Designing a nanobody against a Staphylococcus saccharolyticus RNA binding protein

Target, an RNA binding protein from Staphylococcus saccharolyticus: MLSGKQMRYLRSLAHKIDPTFHVGKGGMNGNMTKQINEILKNHELVKIHILQNNFDDKNDLAQELASATQSELVQVIGSMIVLYKEVENNKEITLP

Starting nanobody, numbered sequentially along its chain: EVQLVESGGGLVQAGGSLRLSCVASGITSRASMFAWYRQPPGNERDWVATITRHIIVAADSVKGRFTVSRDNAKNTLYLQMNSLEPEDTATYYCWDNKEDIWGQGTLVTVSS

All structures and binding outcomes here are computed predictions, and none has been measured.

Is the H54R variant predicted to bind worse than the starting design?

Result: No, they are comparable. The binder's His54, in CDR2, has no steady contact, and the longer arginine only grazes the target's His43, apparently too lightly to matter. The starting design remains the parent, the best design so far.

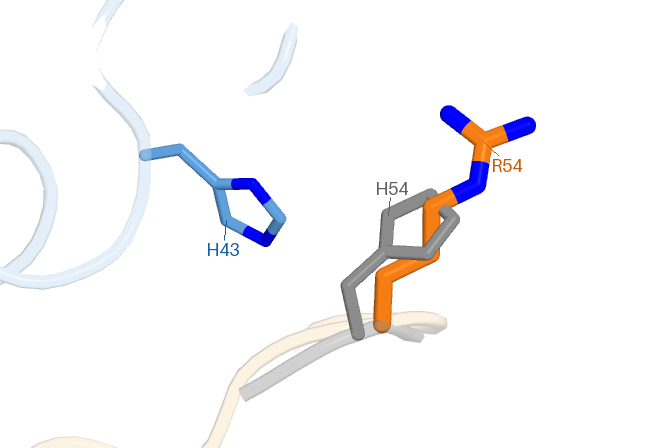
H54R near the target's His43, with the old side chain in gray, the new one in orange and target residues in blue. Here and below, any dashes link polar atoms that lie close in one sampled model; the text goes by what most predictions agree on, which may be fewer bonds.

Is T28I worth pursuing for binding?

Result: Yes, it is predicted to bind better. Neither threonine nor isoleucine at this CDR1 position touches the target steadily, so the contacts do not explain the gain. T28I is carried forward.

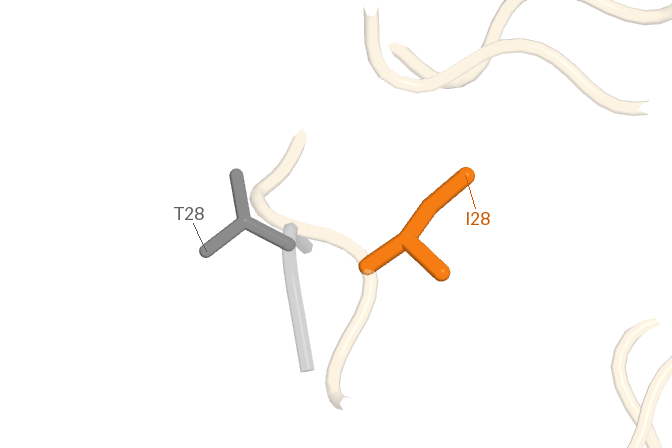
T28I, with no target residue close enough to draw.

What would you expect if A58Y were applied to the parent?

Result: Expect much weaker binding. The binder's Ala58, in CDR2, just brushes the target's Glu38, and with tyrosine there the complex cannot be modelled with confidence. The rigid aromatic ring may be hard to accommodate. The change is dropped.

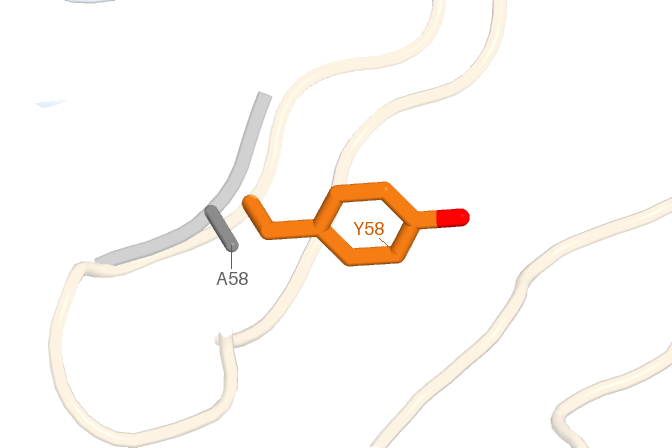
A58Y, with no target residue within drawing range.

How does a variant with M33A and H54R fare against the parent?

Result: It fares better in the prediction. Ala33, in CDR1, rests against the target's Phe21 as methionine did, while Arg54 has no steady contact where histidine grazed the target's His43. Nearby, the binder's Arg53 gains contact with the target's Asp18, and the binder's Ile55 with His43. H54R made little difference earlier, which hints that M33A contributes, but M33A is not tested alone. Both changes join the parent.

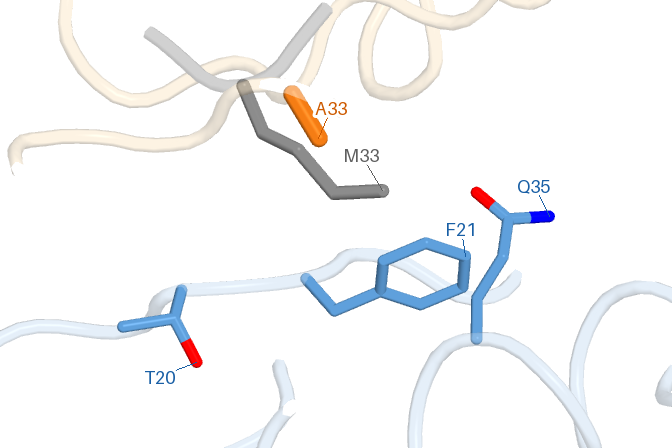
M33A beside the target's Thr20, Phe21 and Gln35.

Is predicted binding lower or higher after V57L?

Result: Much lower. The binder's Val57, in CDR2, lies against Glu38 and Ile39 on a target helix. Leucine keeps those contacts, though the binder's Arg53 leaves the target's Asp18. Leucine branches one carbon farther from the backbone, so its shape may suit this spot poorly. Val57 stays.

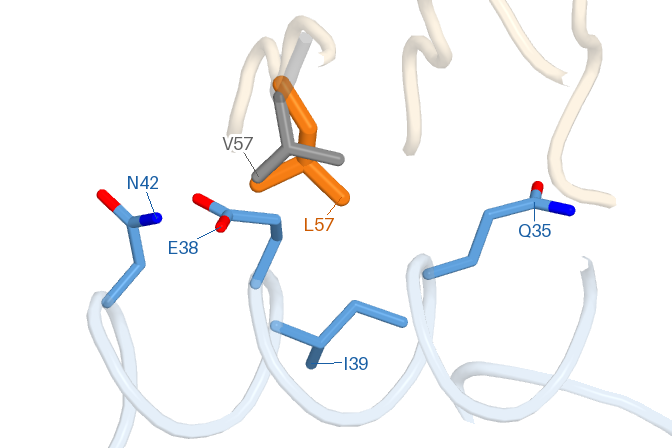
V57L facing the target's Gln35, Glu38, Ile39 and Asn42.

Suppose A58Y were present in the current parent. Would it become a poorer binder?

Result: Yes, a poorer one, according to the prediction. This time a pose forms, but tyrosine only skims the target's Glu38, as alanine does. The binder's Trp47 and Asn97 gain hydrogen bonds to the target's Gln35 and His22, respectively, while its Arg53 loses Asp18. The ring seems to add little of its own, and it is again left out.

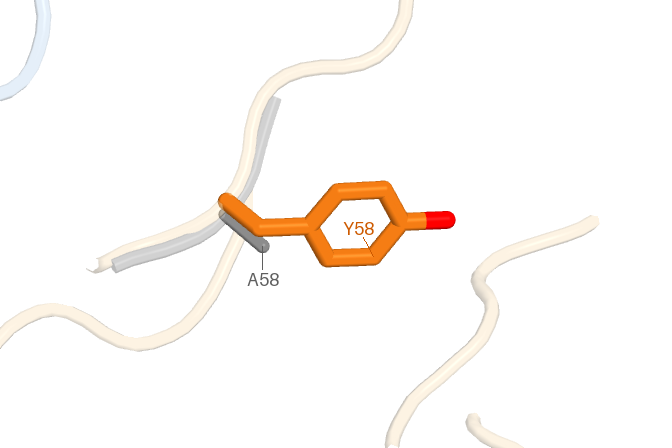
A58Y in the current parent, with no target residue near enough to show.

Is a variant with W95Q and N97A predicted to bind worse than the parent?

Result: Yes, far worse, and no reliable pose emerges. In the parent's CDR3, Trp95 presses on the target's Phe21 and Met32, while Asn97 touches Phe21 and His22 and hydrogen-bonds to the His22 backbone. Glutamine lacks the broad ring that covers this hydrophobic patch, and alanine's side chain cannot hydrogen-bond. Either loss could be responsible, and neither change is kept.

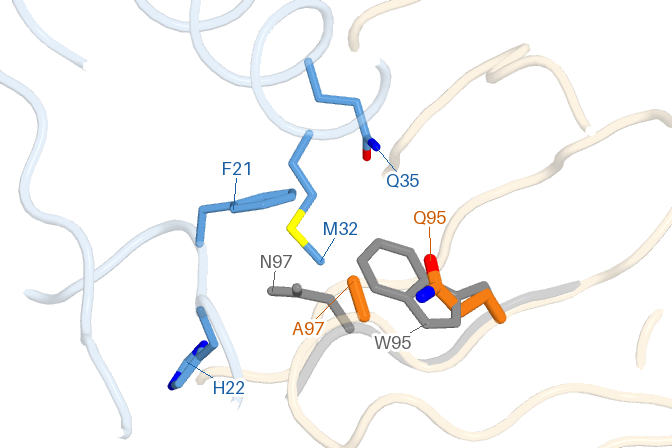
W95Q and N97A laid onto the parent's pose, with the target's Phe21, His22, Met32 and Gln35.

Is S32E worth pursuing for binding?

Result: No, it is predicted to bind worse. The binder's Ser32, in CDR1, has no steady contact. Glutamate only just reaches the target's His22, and the binder's Arg53 slips off Asp18. Bringing a charge to the interface without a firm partner may be the cost. Serine stays.

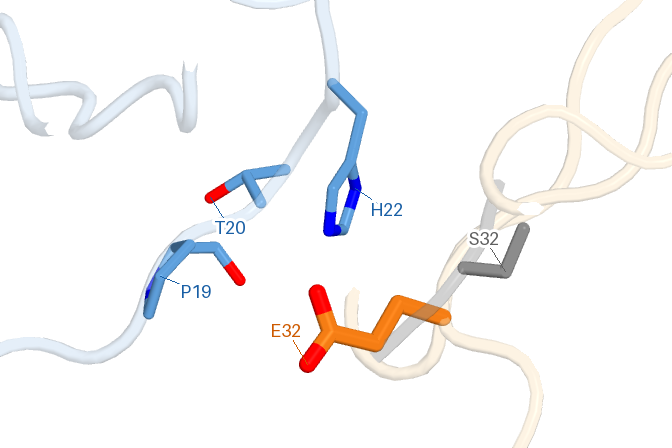
S32E near the target's Pro19, Thr20 and His22.

What would you expect if I55K were applied to the parent?

Result: Expect much weaker binding. The binder's Ile55, in CDR2, leans on the target's His43, and the lysine variant finds no dependable pose. A long, charged side chain may be hard to house against this surface. The parent is unchanged.

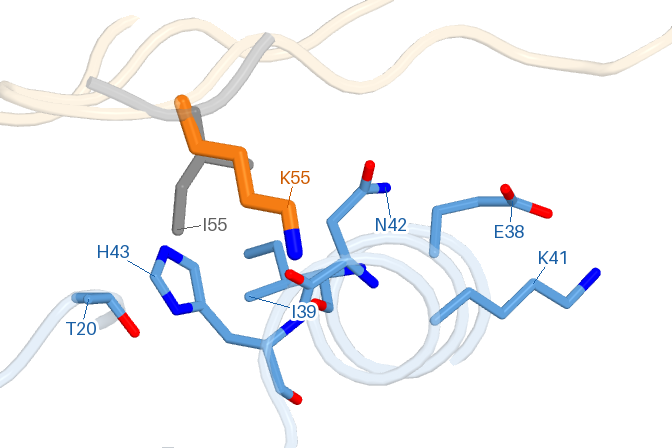
I55K laid onto the parent's pose, among the target's Thr20, Glu38, Ile39, Lys41, Asn42 and His43.

How does a variant with R53K and N97Y compare with the parent?

Result: It is predicted to fare worse, and it docks differently. In the parent, Arg53 of CDR2 touches the target's Asp18 and hydrogen-bonds to the Pro19 backbone, while Asn97 holds the His22 backbone. In the new pose, Lys53 grazes the target's Glu64, and Tyr97 lies on Gln63, Ala66 and Ser67, with a hydrogen bond to the Leu73 backbone. Tyrosine may not fit where the small amide did, but the two effects cannot be separated. Both changes are discarded.

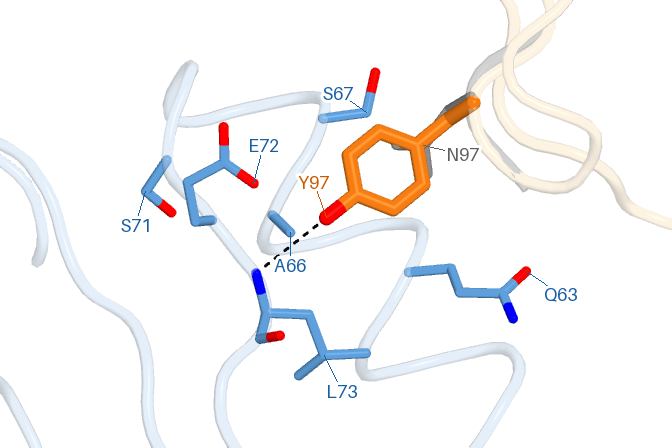
N97Y with the old binder laid onto the new pose, near the target's Gln63, Ala66, Ser67 and Leu73.

Is predicted binding lower or higher after K98L?

Result: Lower. Both lysine and leucine at this CDR3 position rest on the target's His22, though the binder's Arg53 loses Asp18 in the variant. Lysine's reach or charged tip may suit the site better, but the contacts do not settle this. Lys98 stays.

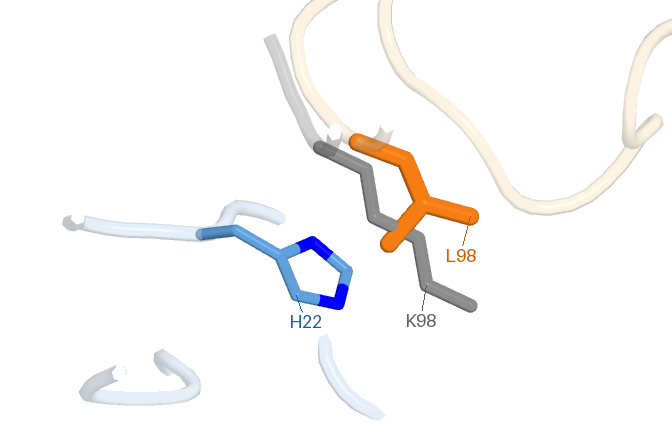
K98L beside the target's His22.

Suppose V57T were present. Would the parent become a poorer binder?

Result: Yes, a much poorer one in the prediction. Threonine has nearly valine's shape, with a hydroxyl replacing one methyl. It hydrogen-bonds to the target's Glu38 but gives up Ile39, and the binder's Arg53 again loses Asp18. The hydrogen bond seems a poor trade for nonpolar contact, and valine is retained.

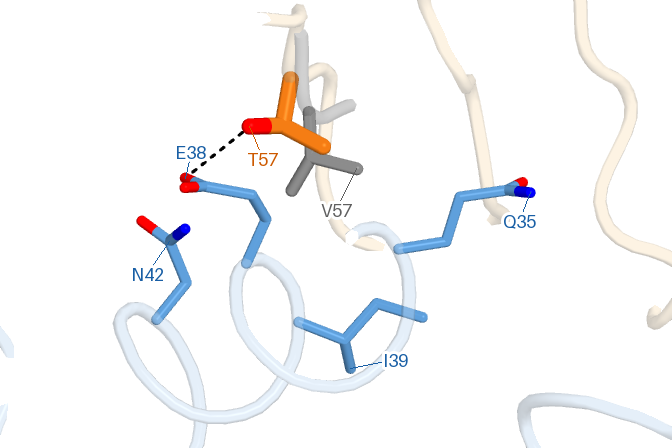
V57T facing the target's Gln35, Glu38, Ile39 and Asn42.

Is the A33L variant predicted to bind worse than the parent?

Result: No, they are comparable. Leucine touches the target's Phe21 just as alanine does, so a small residue is apparently not required. The binder's Arg54 gains a hydrogen bond to the target's His43 and a salt bridge with Glu92, while its Arg53 and Ile55 lose Asp18 and His43, respectively. These shifts may cancel out. Ala33 stays.

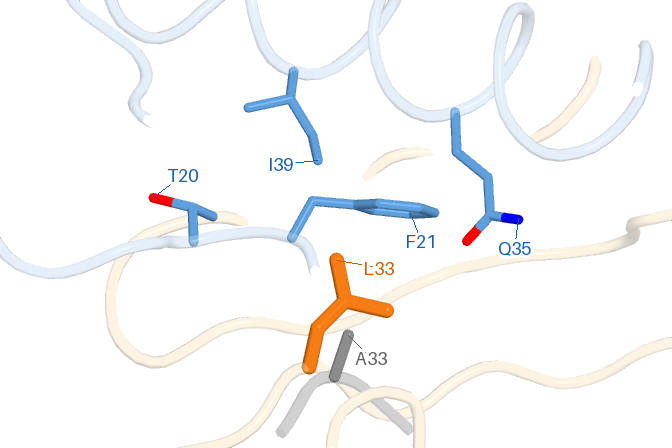
A33L beside the target's Thr20, Phe21, Gln35 and Ile39.

Are A31Y and K98S together worth pursuing for binding?

Result: No, predicted binding is far worse, with no trustworthy pose. In the parent, Ala31 of CDR1 brushes the target's Pro19 and His22, and Lys98 lies on His22. Tyrosine could crowd that spot, and serine may be too short to replace lysine, but neither is tested alone. Both are dropped.

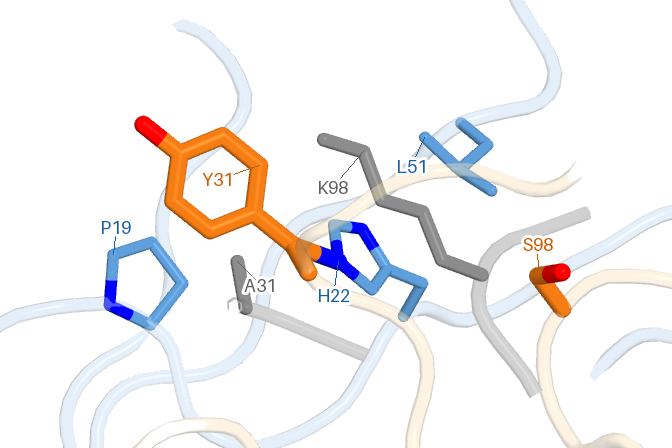
A31Y and K98S near the target's Pro19, His22 and Leu51.

What would you expect if A33V and I55Q were applied to the parent?

Result: Expect much weaker binding. The parent's Ala33 and Ile55 contact the target's Phe21 and His43, respectively, and the variant cannot be placed with confidence. Position 33 accepts leucine while position 55 fares badly with lysine, so the long, polar glutamine is the likelier cause, although valine cannot be cleared. Neither is kept.

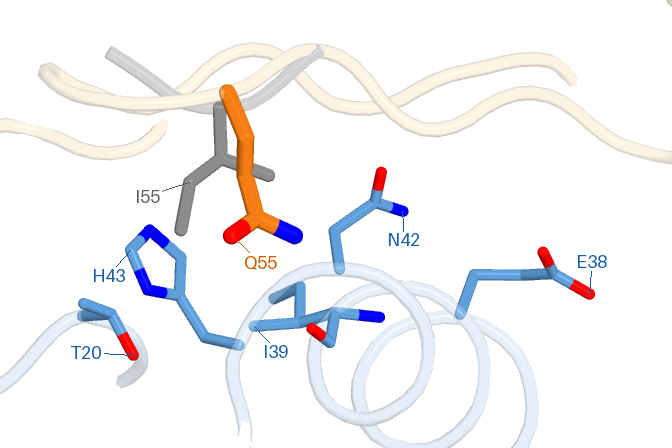
I55Q laid onto the parent's pose, with the target's Thr20, Glu38, Ile39, Asn42 and His43.

How does the R53S variant fare against the parent?

Result: About equally, as predicted. Serine gives up arginine's contact with the target's Asp18 and its hydrogen bond to the Pro19 backbone. These appear dispensable, so losing the Asp18 contact probably does not by itself explain the earlier declines. The parent keeps Arg53.

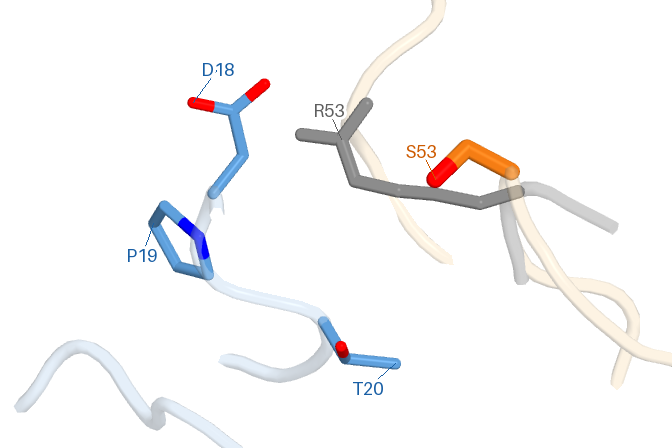
R53S near the target's Asp18, Pro19 and Thr20.

Is predicted binding lower or higher after V57I and A58R?

Result: Neither; it is essentially the same. The binder's Ile57 keeps the target's Glu38 and Ile39 and adds Gln35, while its Ala33 loses Phe21. Arg58 only skims Glu38, as alanine did. Isoleucine, like valine, is nonpolar and branches next to the backbone, which may be why it is tolerated where leucine and threonine are not, though Arg58 could mask a cost. The parent stands.

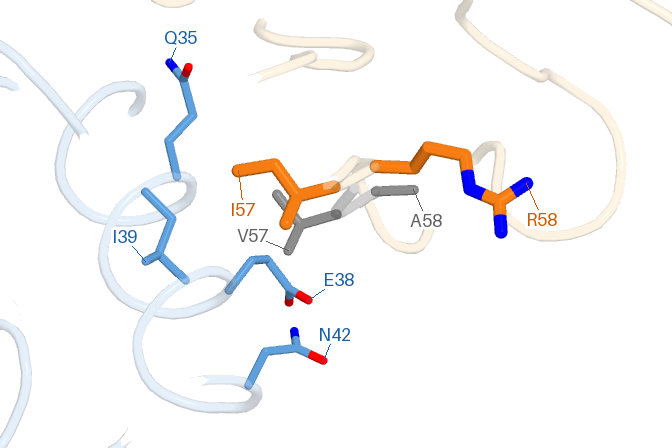
V57I and A58R facing the target's Gln35, Glu38, Ile39 and Asn42.

Suppose I55G were present. Would the parent become a poorer binder?

Result: No, it is predicted to become a better one. Glycine gives up isoleucine's contact with the target's His43, but the binder's Arg54 now settles against the target's Thr20 and hydrogen-bonds to His43 through both backbone and side chain. Glycine probably gives CDR2 the room or flexibility to seat that arginine. I55G is carried forward.

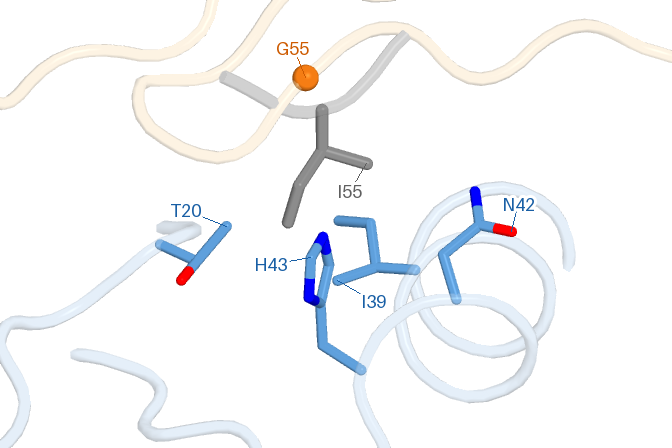
I55G near the target's Thr20, Ile39, Asn42 and His43.

The best design overall carries T28I, M33A, H54R and I55G. It has a confidently modelled interface and is predicted to bind far better than the starting design.

Its sequence: EVQLVESGGGLVQAGGSLRLSCVASGIISRASAFAWYRQPPGNERDWVATITRRGIVAADSVKGRFTVSRDNAKNTLYLQMNSLEPEDTATYYCWDNKEDIWGQGTLVTVSS

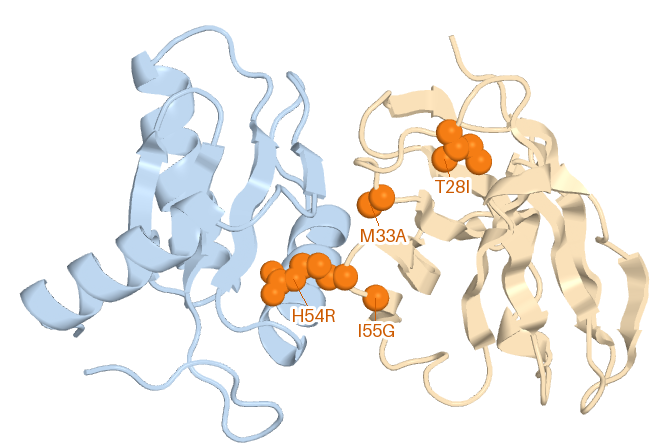
The whole final complex, with the target in pale blue, the binder in pale orange and the side chains that differ from the start as orange spheres.

What do the predictions favor against this target?

They favor a large aromatic residue, the binder's Trp95, over the target's Phe21 and Met32, with the small amide of Asn97 bonding to the His22 backbone and Lys98 lying alongside. On the target's helix, binder position 57 appears to need a nonpolar, beta-branched side chain against Glu38 and Ile39. The binder's Tyr37, Arg45, Trp47 and Thr50 hydrogen-bond to the target's Asn31 or Gln35, and its Lys63 pairs with Glu38, although these positions are never varied.

In CDR2, the predictions favor Gly55 next to Arg54, which in the best design engages the target's Thr20, His43 and Leu45 backbone and forms a salt bridge with Glu92. Binder positions 33 and 53 are more forgiving, and Ile28 helps for reasons the contacts do not show.

On the binder, they disfavor leucine or threonine at 57, tyrosine at 58, glutamate at 32, leucine at 98, and lysine or probably glutamine at 55. Every variant that replaces Asn97 also scores worse, though always with a second change, so the CDR3 contacts around the target's Phe21 and His22 are best preserved.